Tuning a nanobody against a Pseudomonas phage tail assembly protein

The target is a phage tail assembly protein from Pseudomonas: MTQVTGNNETTPLPSWIVLTDSGAIITLKYPVEINTVKVDKVTMRAPCVRDTRAAAAAANGSPEAHELHLFCSLIEAGRDDLDQMKQRDYRRLQEGYFRLVEEDEL

The starting nanobody, numbered sequentially rather than by an antibody scheme, is: EVQLVESGGGLVQPGRSLTLSCAASGFDSGYYLTGWYRQAPGKQRELVAAIVLTYPNYADSVKGRFTISRDNAKNSIYLQMNSLRPEDTALYYCAAKDLLTGSGRYWGQGTQVTVSS

This is the structural model for those sequences.
Amino acid sequence: MTQVTGNNETTPLPSWIVLTDSGAIITLKYPVEINTVKVDKVTMRAPCVRDTRAAAAAANGSPEAHELHLFCSLIEAGRDDLDQMKQRDYRRLQEGYFRLVEEDEL
Amino acid sequence: EVQLVESGGGLVQPGRSLTLSCAASGFDSGYYLTGWYRQAPGKQRELVAAIVLTYPNYADSVKGRFTISRDNAKNSIYLQMNSLRPEDTALYYCAAKDLLTGSGRYWGQGTQVTVSS
């Protein structure tokens, strides 16, 4: 009988994200218009240090504004495009970003 | 320069709660990826919970039971652990990474959590 060690050691990627050499491709549950084109997937660039610093400078100390500026830059979208995204899909952007900045350290 | 000191670990019975604290010094925490990791005997160190920007992230095994929080005024990071299970037994580490500079990650020394009858 094989010894079962608990199931919390395996963390497979969600079905809606594919990590690439340069970032992530994130599938949206609810298609949205980005730059006037209706899409069901977005490409998020892996942030470099410059991306992070530029968004922080634009945010004037607000972490919420920092996130929005950063995501607009990383997925090449306008603020109104993100504002119309369903919360379920915006959450996918947040999880995708986390995987781009944390996974490289594990 | 950067120091992270964990506290709050101990021996507890299954189903009980603990709060871990991480006191940080040597940096202002607003743009750090901060989190808790754990390493059980014979296993690799694994992420438990982390905050980046505005959003906390959790390992699937702790979702709904653990809550990470950050108090920027006290430069401290907390992990509230509820409904503890024997599988949560591990050495818990606080870690921080400065996202503005891209510096490497800083680690604390760890605090032991043991969940057993």
């Amino acid at each position: 009988m094989t010894q079962v060690t608990g199931n919390n050691e395996t963390t497979p990627l969600p079905s809606w994200i594919v990590l690439t050499d340069s970032g992530a491709i994130i599938t949206l549950k609810y298609p949205v218009e980005i730059n006037t084109v209706k899409v069901d997937k977005v490409t998020m660039r892996a942030p470099c240090v410059r991306d992070t610093r530029a968004a922080a400078a634009a945010a004037n100390g607000s972490p919420e504004a920092h996130e929005l500026h950063l995501f607009c830059s990383l997925i090449e979208a306008g603020r109104d495009d993100l504002d119309q995204m369903k919360q379920r899909d915006y959450r996918r952007l947040q999880e995708g970003y986390f995987r781009l900045v944390e996974e490289d350290e594990l | 320069e950067v120091q992270l000191v964990e506290s709050g670990g101990g021996l507890v019975q299954p189903g009980r709660s603990l709060t871990l604290s991480c006191a940080a010094s040597g940096f202002d925490s607003g743009y750090y990826l901060t989190g808790w990791y754990r390493q059980a005997p014979g296993k690799q160190r694994e992420l438990v919970a982390a905050i980046v920007l505005t959003y906390p992230n959790y390992a699937d095994s702790v979702k709904g039971r653990f809550t990470i929080s950050r108090d920027n005024a006290k430069n401290s990071i907390y992990l509230q652990m509820n409904s503890l299970r024997p599988e949560d037994t591990a050495l818990y580490y606080c870690a921080a990474k400065d996202l503005l500079t891209g510096s490497g990650r800083y680690w604390g020394q760890g605090t032991q959590v043991t969940v057993s009858s």

All structures and binding effects here are computed, and only experiments could confirm them.

The first candidate carries Val52Trp in the nanobody's CDR2 loop, and predicted binding is much weaker. Valine rests against target Tyr97 and Phe98, whereas the tryptophan variant cannot be placed reliably on the target, which suggests there is too little room for its bulk. The starting design remains the parent, the best design so far, from which each candidate is made and against which it is compared.

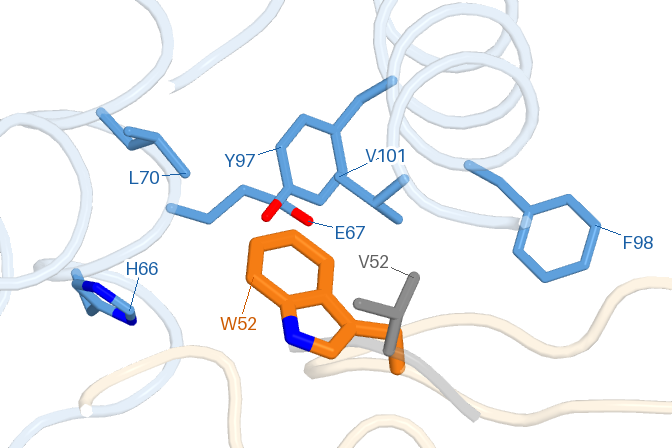
Val52Trp near target Tyr97 and Phe98, with the old side chain in gray, the new one in orange and target residues in blue. These views use one predicted model apiece and draw its polar contacts as dashes; only those that persist from model to model count as bonds in the text.

Tyr55Phe + Leu100Glu, in CDR2 and CDR3, is predicted to improve binding. Without its hydroxyl, the ring at 55 stays on target Gln94 and trades Arg91 for Glu67. Glutamate at 100 loses target Thr52 but keeps the packing and backbone hydrogen bond with Arg53. This candidate cannot tell us which substitution matters more, and both enter the new parent.

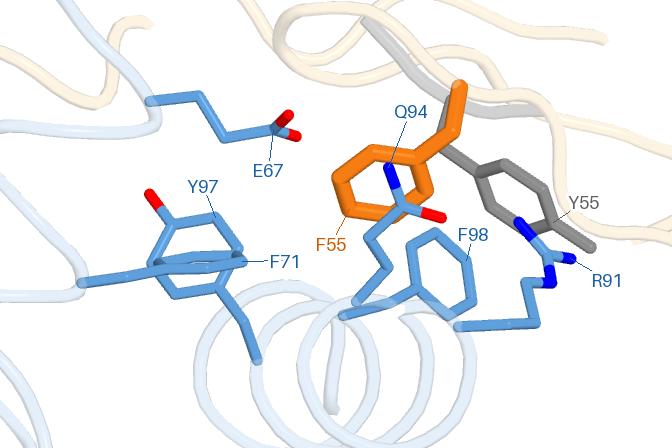
Tyr55Phe among target Glu67, Arg91 and Gln94.

Asn57Tyr, in CDR2, is strongly disfavored by the calculation. Like asparagine, tyrosine touches target Phe98, and it adds a hydrogen bond to target Arg99. However, binder Ala50 loses Phe98 and binder Phe55 loses target Glu67, so the larger ring may be unsettling its neighbors.

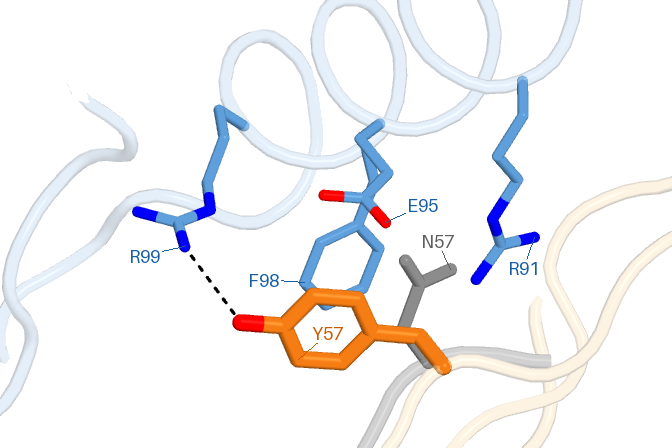
Asn57Tyr beside target Phe98 and Arg99.

With Leu33Tyr in CDR1, predicted binding is far weaker. Leucine reaches target Phe98 and Glu102, while tyrosine keeps only Phe98. The nanobody shifts on the target, and its Lys97 loses a hydrogen bond to the backbone of target Val101. The longer, stiffer side chain probably does not fit the original arrangement.

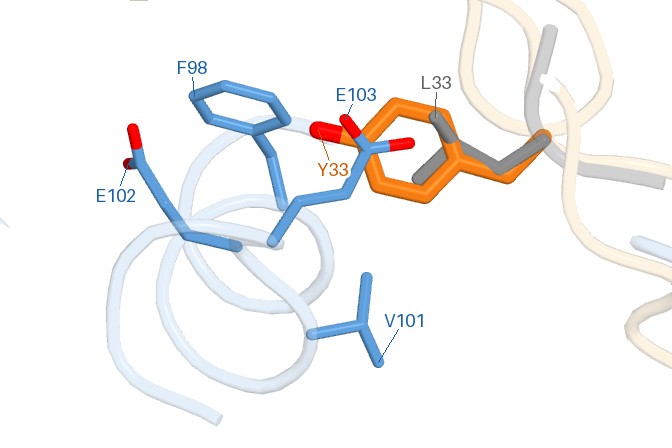
Leu33Tyr with target Phe98, Val101 and Glu102.

Leu53Tyr, in CDR2, is expected to hurt. The ring retains leucine's contacts with target His66, Glu67 and Tyr97 and adds Pro63 and Leu70. Next door, though, binder Thr54 stops packing against Pro63 and Glu67, and binder Phe55 also leaves Glu67. Tyrosine seems to win its contacts at the expense of the rest of the loop.

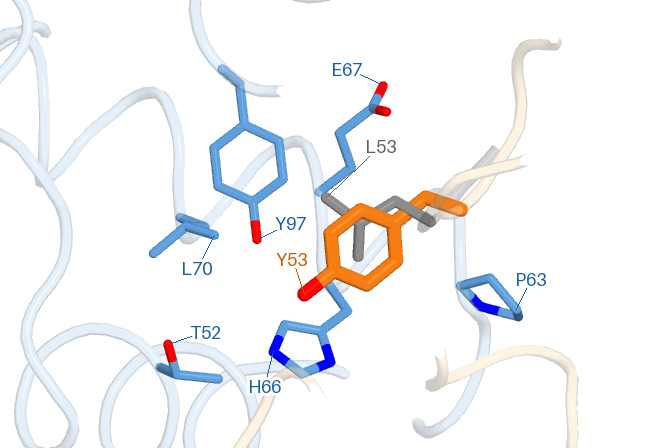
Leu53Tyr among target Pro63, His66, Glu67, Leu70 and Tyr97.

The CDR1 substitution Gly30Ile is predicted to be beneficial. Glycine has no side chain and no consistent partner, while isoleucine reaches target Pro63, a natural pairing of nonpolar surfaces. Binder Leu53 also picks up target Leu70 and Phe71, so some of the benefit may be indirect. Ile30 is carried forward.

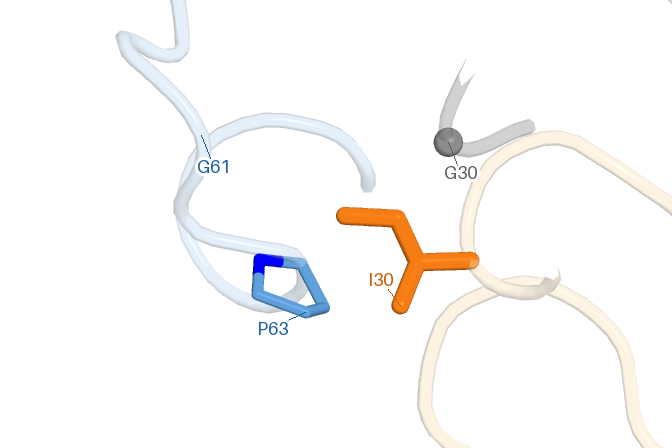
Gly30Ile next to target Gly61 and Pro63.

The calculation favors Glu100Tyr in CDR3. Glutamate lies against target Arg53, whereas tyrosine covers both Arg53 and Ala56, with its backbone hydrogen bonded to Arg53. The backbone of binder Leu99 also gains a hydrogen bond to target Thr52. A broad ring apparently suits this helix better than a negative charge does, even beside an arginine. This candidate becomes the parent.

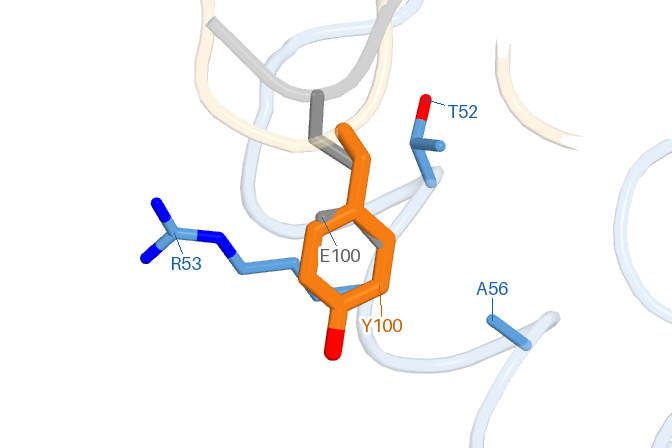
Glu100Tyr with target Thr52, Arg53 and Ala56.

Asn57Pro is predicted to impair binding severely. Proline still touches target Phe98, but binder Ala50 loses that residue, and binder Leu33 and Leu53 lose target Val101 and Leu70, respectively. Proline restricts the backbone and removes its amide hydrogen, which may distort this end of CDR2.

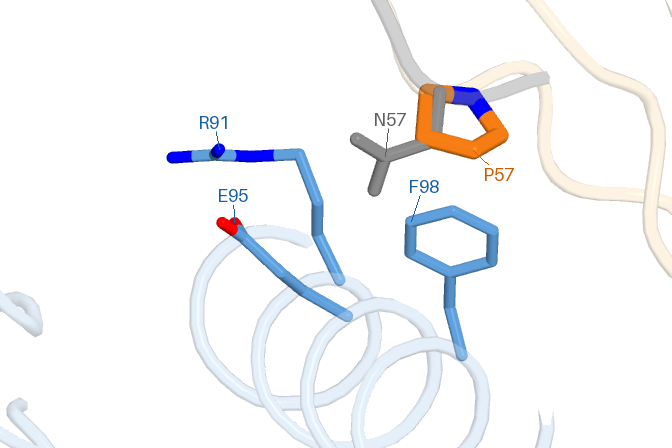
Asn57Pro near target Arg91, Glu95 and Phe98.

Asn57Tyr, now tried on the updated parent, gives weaker predicted binding. The contact with target Phe98 survives, and binder Thr54 gains a hydrogen bond to target Gln94. Against that, binder Leu53 loses target Leu70 and Phe71, and binder Phe55 loses target Glu67. Again the cost appears to fall elsewhere in CDR2.

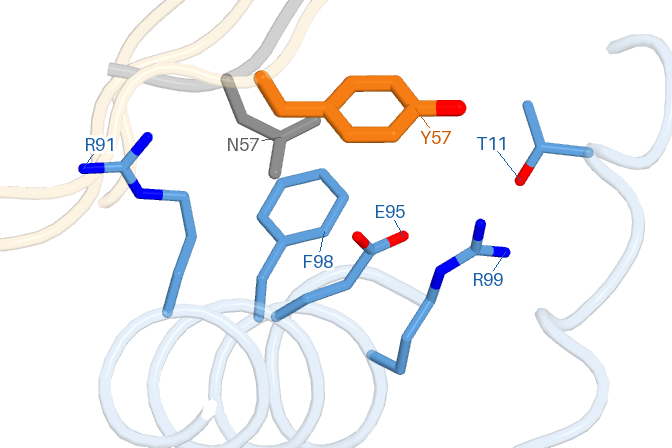
Asn57Tyr with target Thr11, Phe98 and Arg99.

Pro56Lys, in CDR2, is predicted to be deleterious. The proline's backbone accepts a hydrogen bond from target Arg91, while lysine finds no lasting contact. Binder Leu53 and Phe55 shed some packing too, so proline's rigidity may help hold the loop in shape.

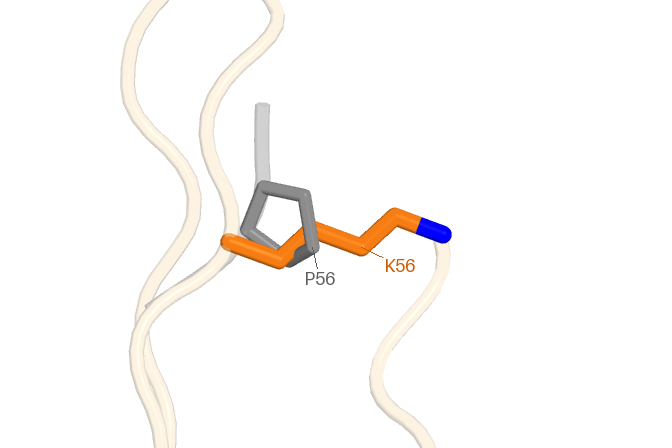
Pro56Lys, with no target residue close enough to draw.

Leu53Asn is expected to hurt a great deal. Leucine nestles among target His66, Glu67, Leu70, Phe71 and Tyr97, and with asparagine no convincing bound arrangement emerges. The two side chains are similar in size, so the likely problem is a polar amide in a largely hydrophobic pocket.

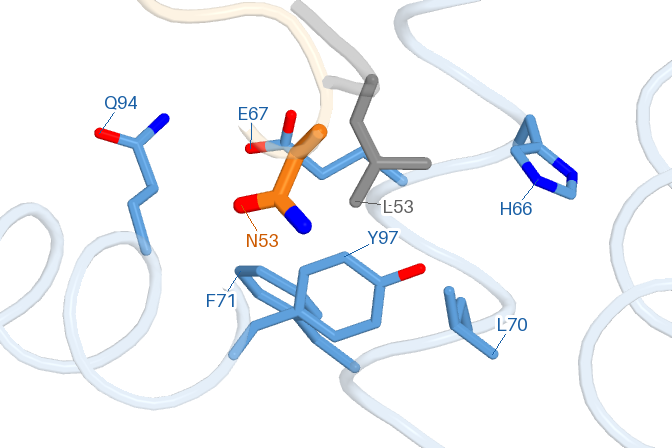
Leu53Asn overlaid on the parent's pose, among target His66, Leu70, Phe71 and Tyr97.

For Asn57Val, predicted binding is weaker. Valine keeps the contact with target Phe98, yet binder Ala50 loses it, and binder Leu33 and Leu53 part from target Val101 and His66, respectively. Even a compact nonpolar residue seems unable to stand in for asparagine here.

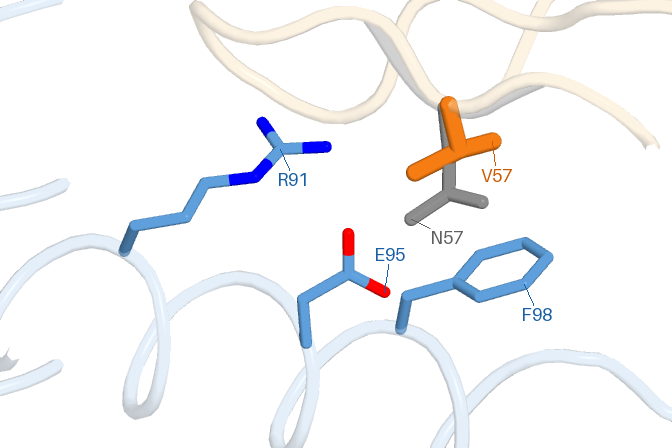
Asn57Val beside target Arg91, Glu95 and Phe98.

The pair Tyr31His + Asn57Tyr is disfavored by the calculation. In CDR1, tyrosine rests on target Ala56, which histidine only grazes. The new Tyr57 stays on target Phe98 and hydrogen bonds to target Thr11, but binder Leu53 loses target Leu70 and Phe71. Since Asn57Tyr is already disfavored alone, the histidine's share is unclear.

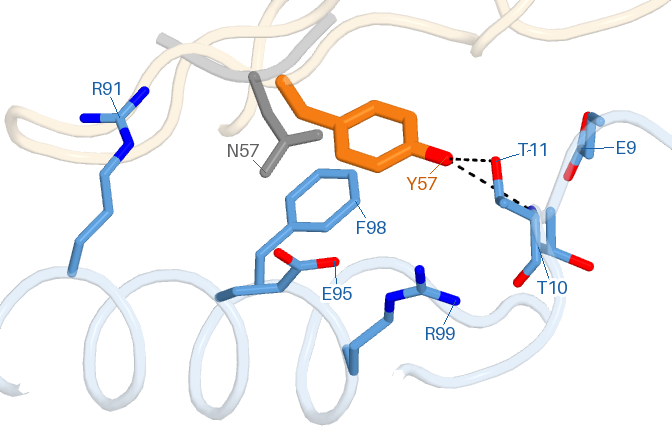
Asn57Tyr near target Thr10, Thr11 and Phe98.

Phe55Tyr, which restores the original hydroxyl, is predicted to impair binding. The ring keeps target Gln94 but moves from Glu67 back to Arg91, and binder Pro56 loses its backbone hydrogen bond to that arginine. This isolates position 55 and supports phenylalanine in the current parent, perhaps because the hydroxyl disturbs the loop's fit.

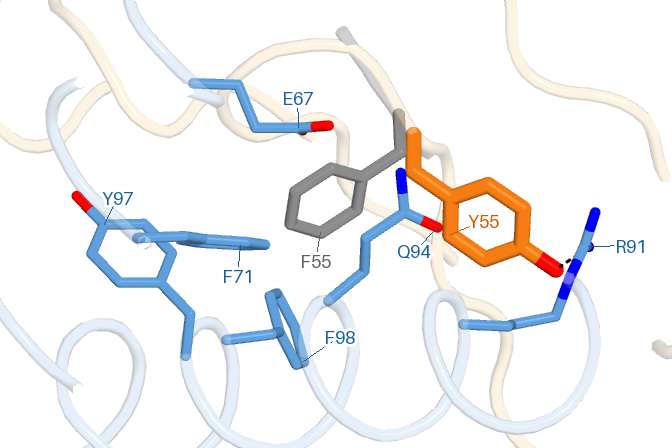
Phe55Tyr among target Glu67, Arg91 and Gln94.

Ile30Tyr + Phe55Tyr is predicted to be strongly deleterious. In the parent, Ile30 only brushes target Gly61, while Tyr30 packs and hydrogen bonds with target His66 and Pro63, the latter through the proline's backbone. The ring at 55 keeps target Glu67 and Gln94, but binder Thr54 loses target Glu64 and its own backbone bond to Glu67. The drop exceeds that of Phe55Tyr alone, suggesting that Tyr30 adds a cost in this pairing.

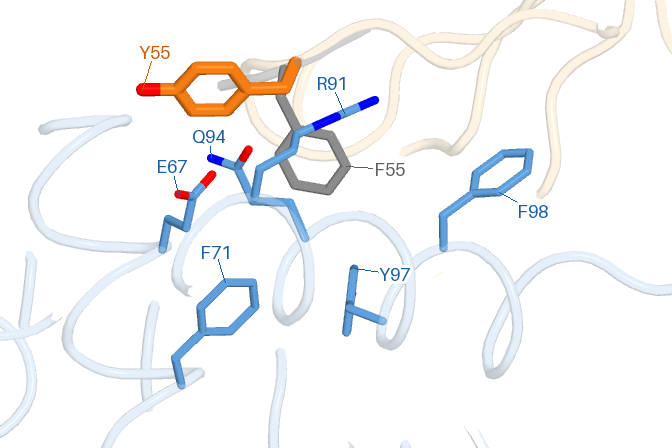
Phe55Tyr with target Glu67, Phe71 and Gln94.

Predicted binding weakens with Tyr31Arg + Arg105Leu. Arginine at 31 gives up target Ala56 and finds no stable replacement. In CDR3, leucine at 105 touches target Glu103 but cannot form the arginine's salt bridge to Glu102, and binder Leu33 and Tyr37 lose Glu102 as well. Either substitution could be responsible.

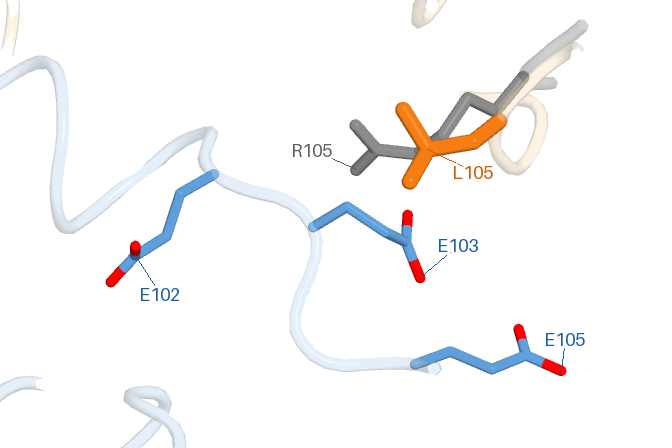
Arg105Leu near target Glu102, Glu103 and Glu105.

Lys97Trp, in CDR3, is expected to hurt. Lysine forms a salt bridge with target Glu103 and a hydrogen bond to the backbone of target Val101, while tryptophan merely leans on Val101. This acidic stretch appears to value a positive charge over extra nonpolar surface.

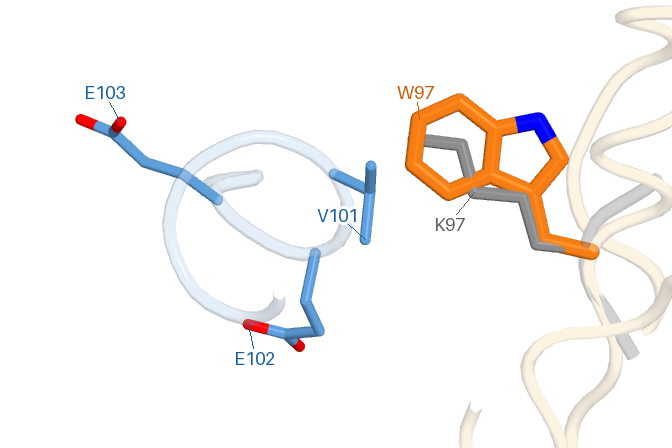
Lys97Trp beside target Val101, Glu102 and Glu103.

The calculation heavily disfavors Leu53Phe + Asn57Asp. Phenylalanine keeps most of leucine's partners but loses target Phe71, and binder Thr54 loses part of its hold on target Glu67. Aspartate leaves target Phe98 and forms a salt bridge with target Arg91, but sits close to the like-charged Glu95. Crowding and repulsion are both plausible, and their effects cannot be separated here.

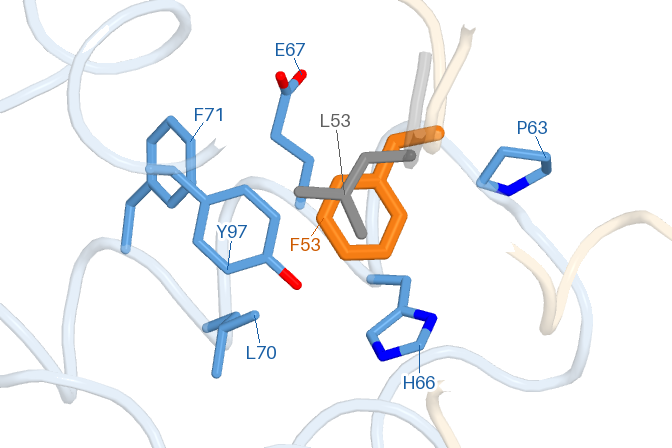
Leu53Phe among target His66, Glu67, Leu70, Phe71 and Tyr97.

Arg105Tyr is predicted to impair binding. Tyrosine lies against target Glu102 and hydrogen bonds to its backbone, but the salt bridge is gone, as is the hydrogen bond from binder framework residue Tyr37 to Glu102. Both also vanish in the Leu105 candidate, so arginine may help position this glutamate.

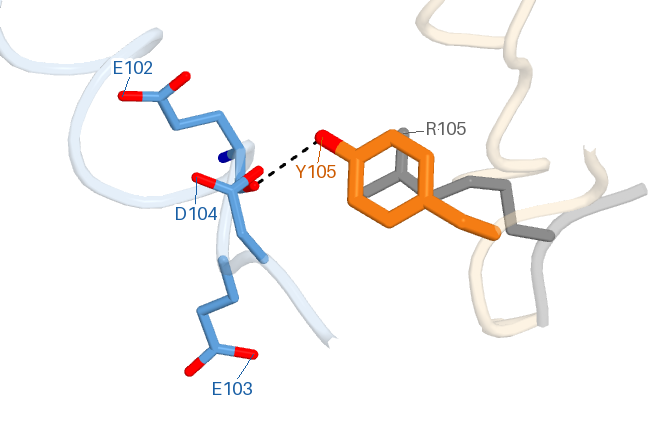
Arg105Tyr with target Glu102, Glu103 and Asp104.

The best design overall carries Gly30Ile + Tyr55Phe + Leu100Tyr, with position 100 reached by way of glutamate. Its predicted binding is much stronger than that of the starting nanobody, and its interface is modelled with confidence. Its sequence is: EVQLVESGGGLVQPGRSLTLSCAASGFDSIYYLTGWYRQAPGKQRELVAAIVLTFPNYADSVKGRFTISRDNAKNSIYLQMNSLRPEDTALYYCAAKDLYTGSGRYWGQGTQVTVSS

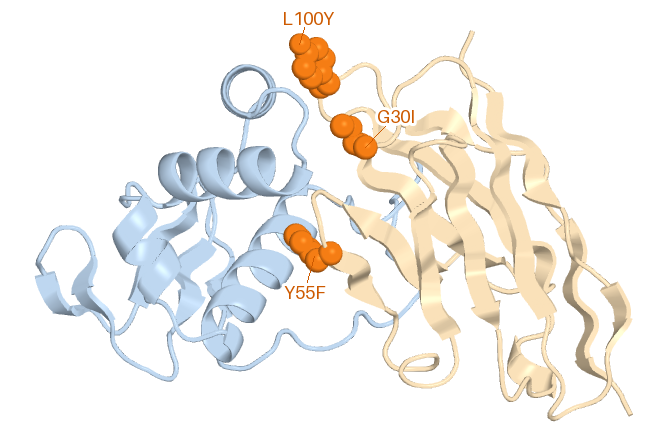
The final complex, with the target in pale blue, the binder in pale orange and side chains that differ from the start as orange spheres.

For this target, the predictions favor a closely fitted CDR2 against the helices that bear target Glu67 and Phe98. On the binder, that means a small valine at 52, a hydrophobic leucine at 53, a threonine at 54 that hydrogen bonds to target Glu67, and phenylalanine rather than tyrosine at 55. Proline is preferred to lysine at 56. Asparagine at 57 outperforms every replacement tried, although its own contacts do not explain why. Binder Leu33, Leu47 and Ala50 complete the nonpolar packing around target Phe98.

At the edges, the predictions favor binder tyrosines at 31 and 100 against the helix bearing target Arg53 and Ala56, and isoleucine at 30, though its direct contact ends up faint. Target Glu102 and Glu103 are best met by the positive charges of binder Arg105 and Lys97, supported by Tyr37. The changes to avoid are large rings at binder positions 33, 52 and 53, a polar side chain at 53, and the loss of either salt bridge. An added contact is a poor guide by itself, so check what the neighboring residues give up for it.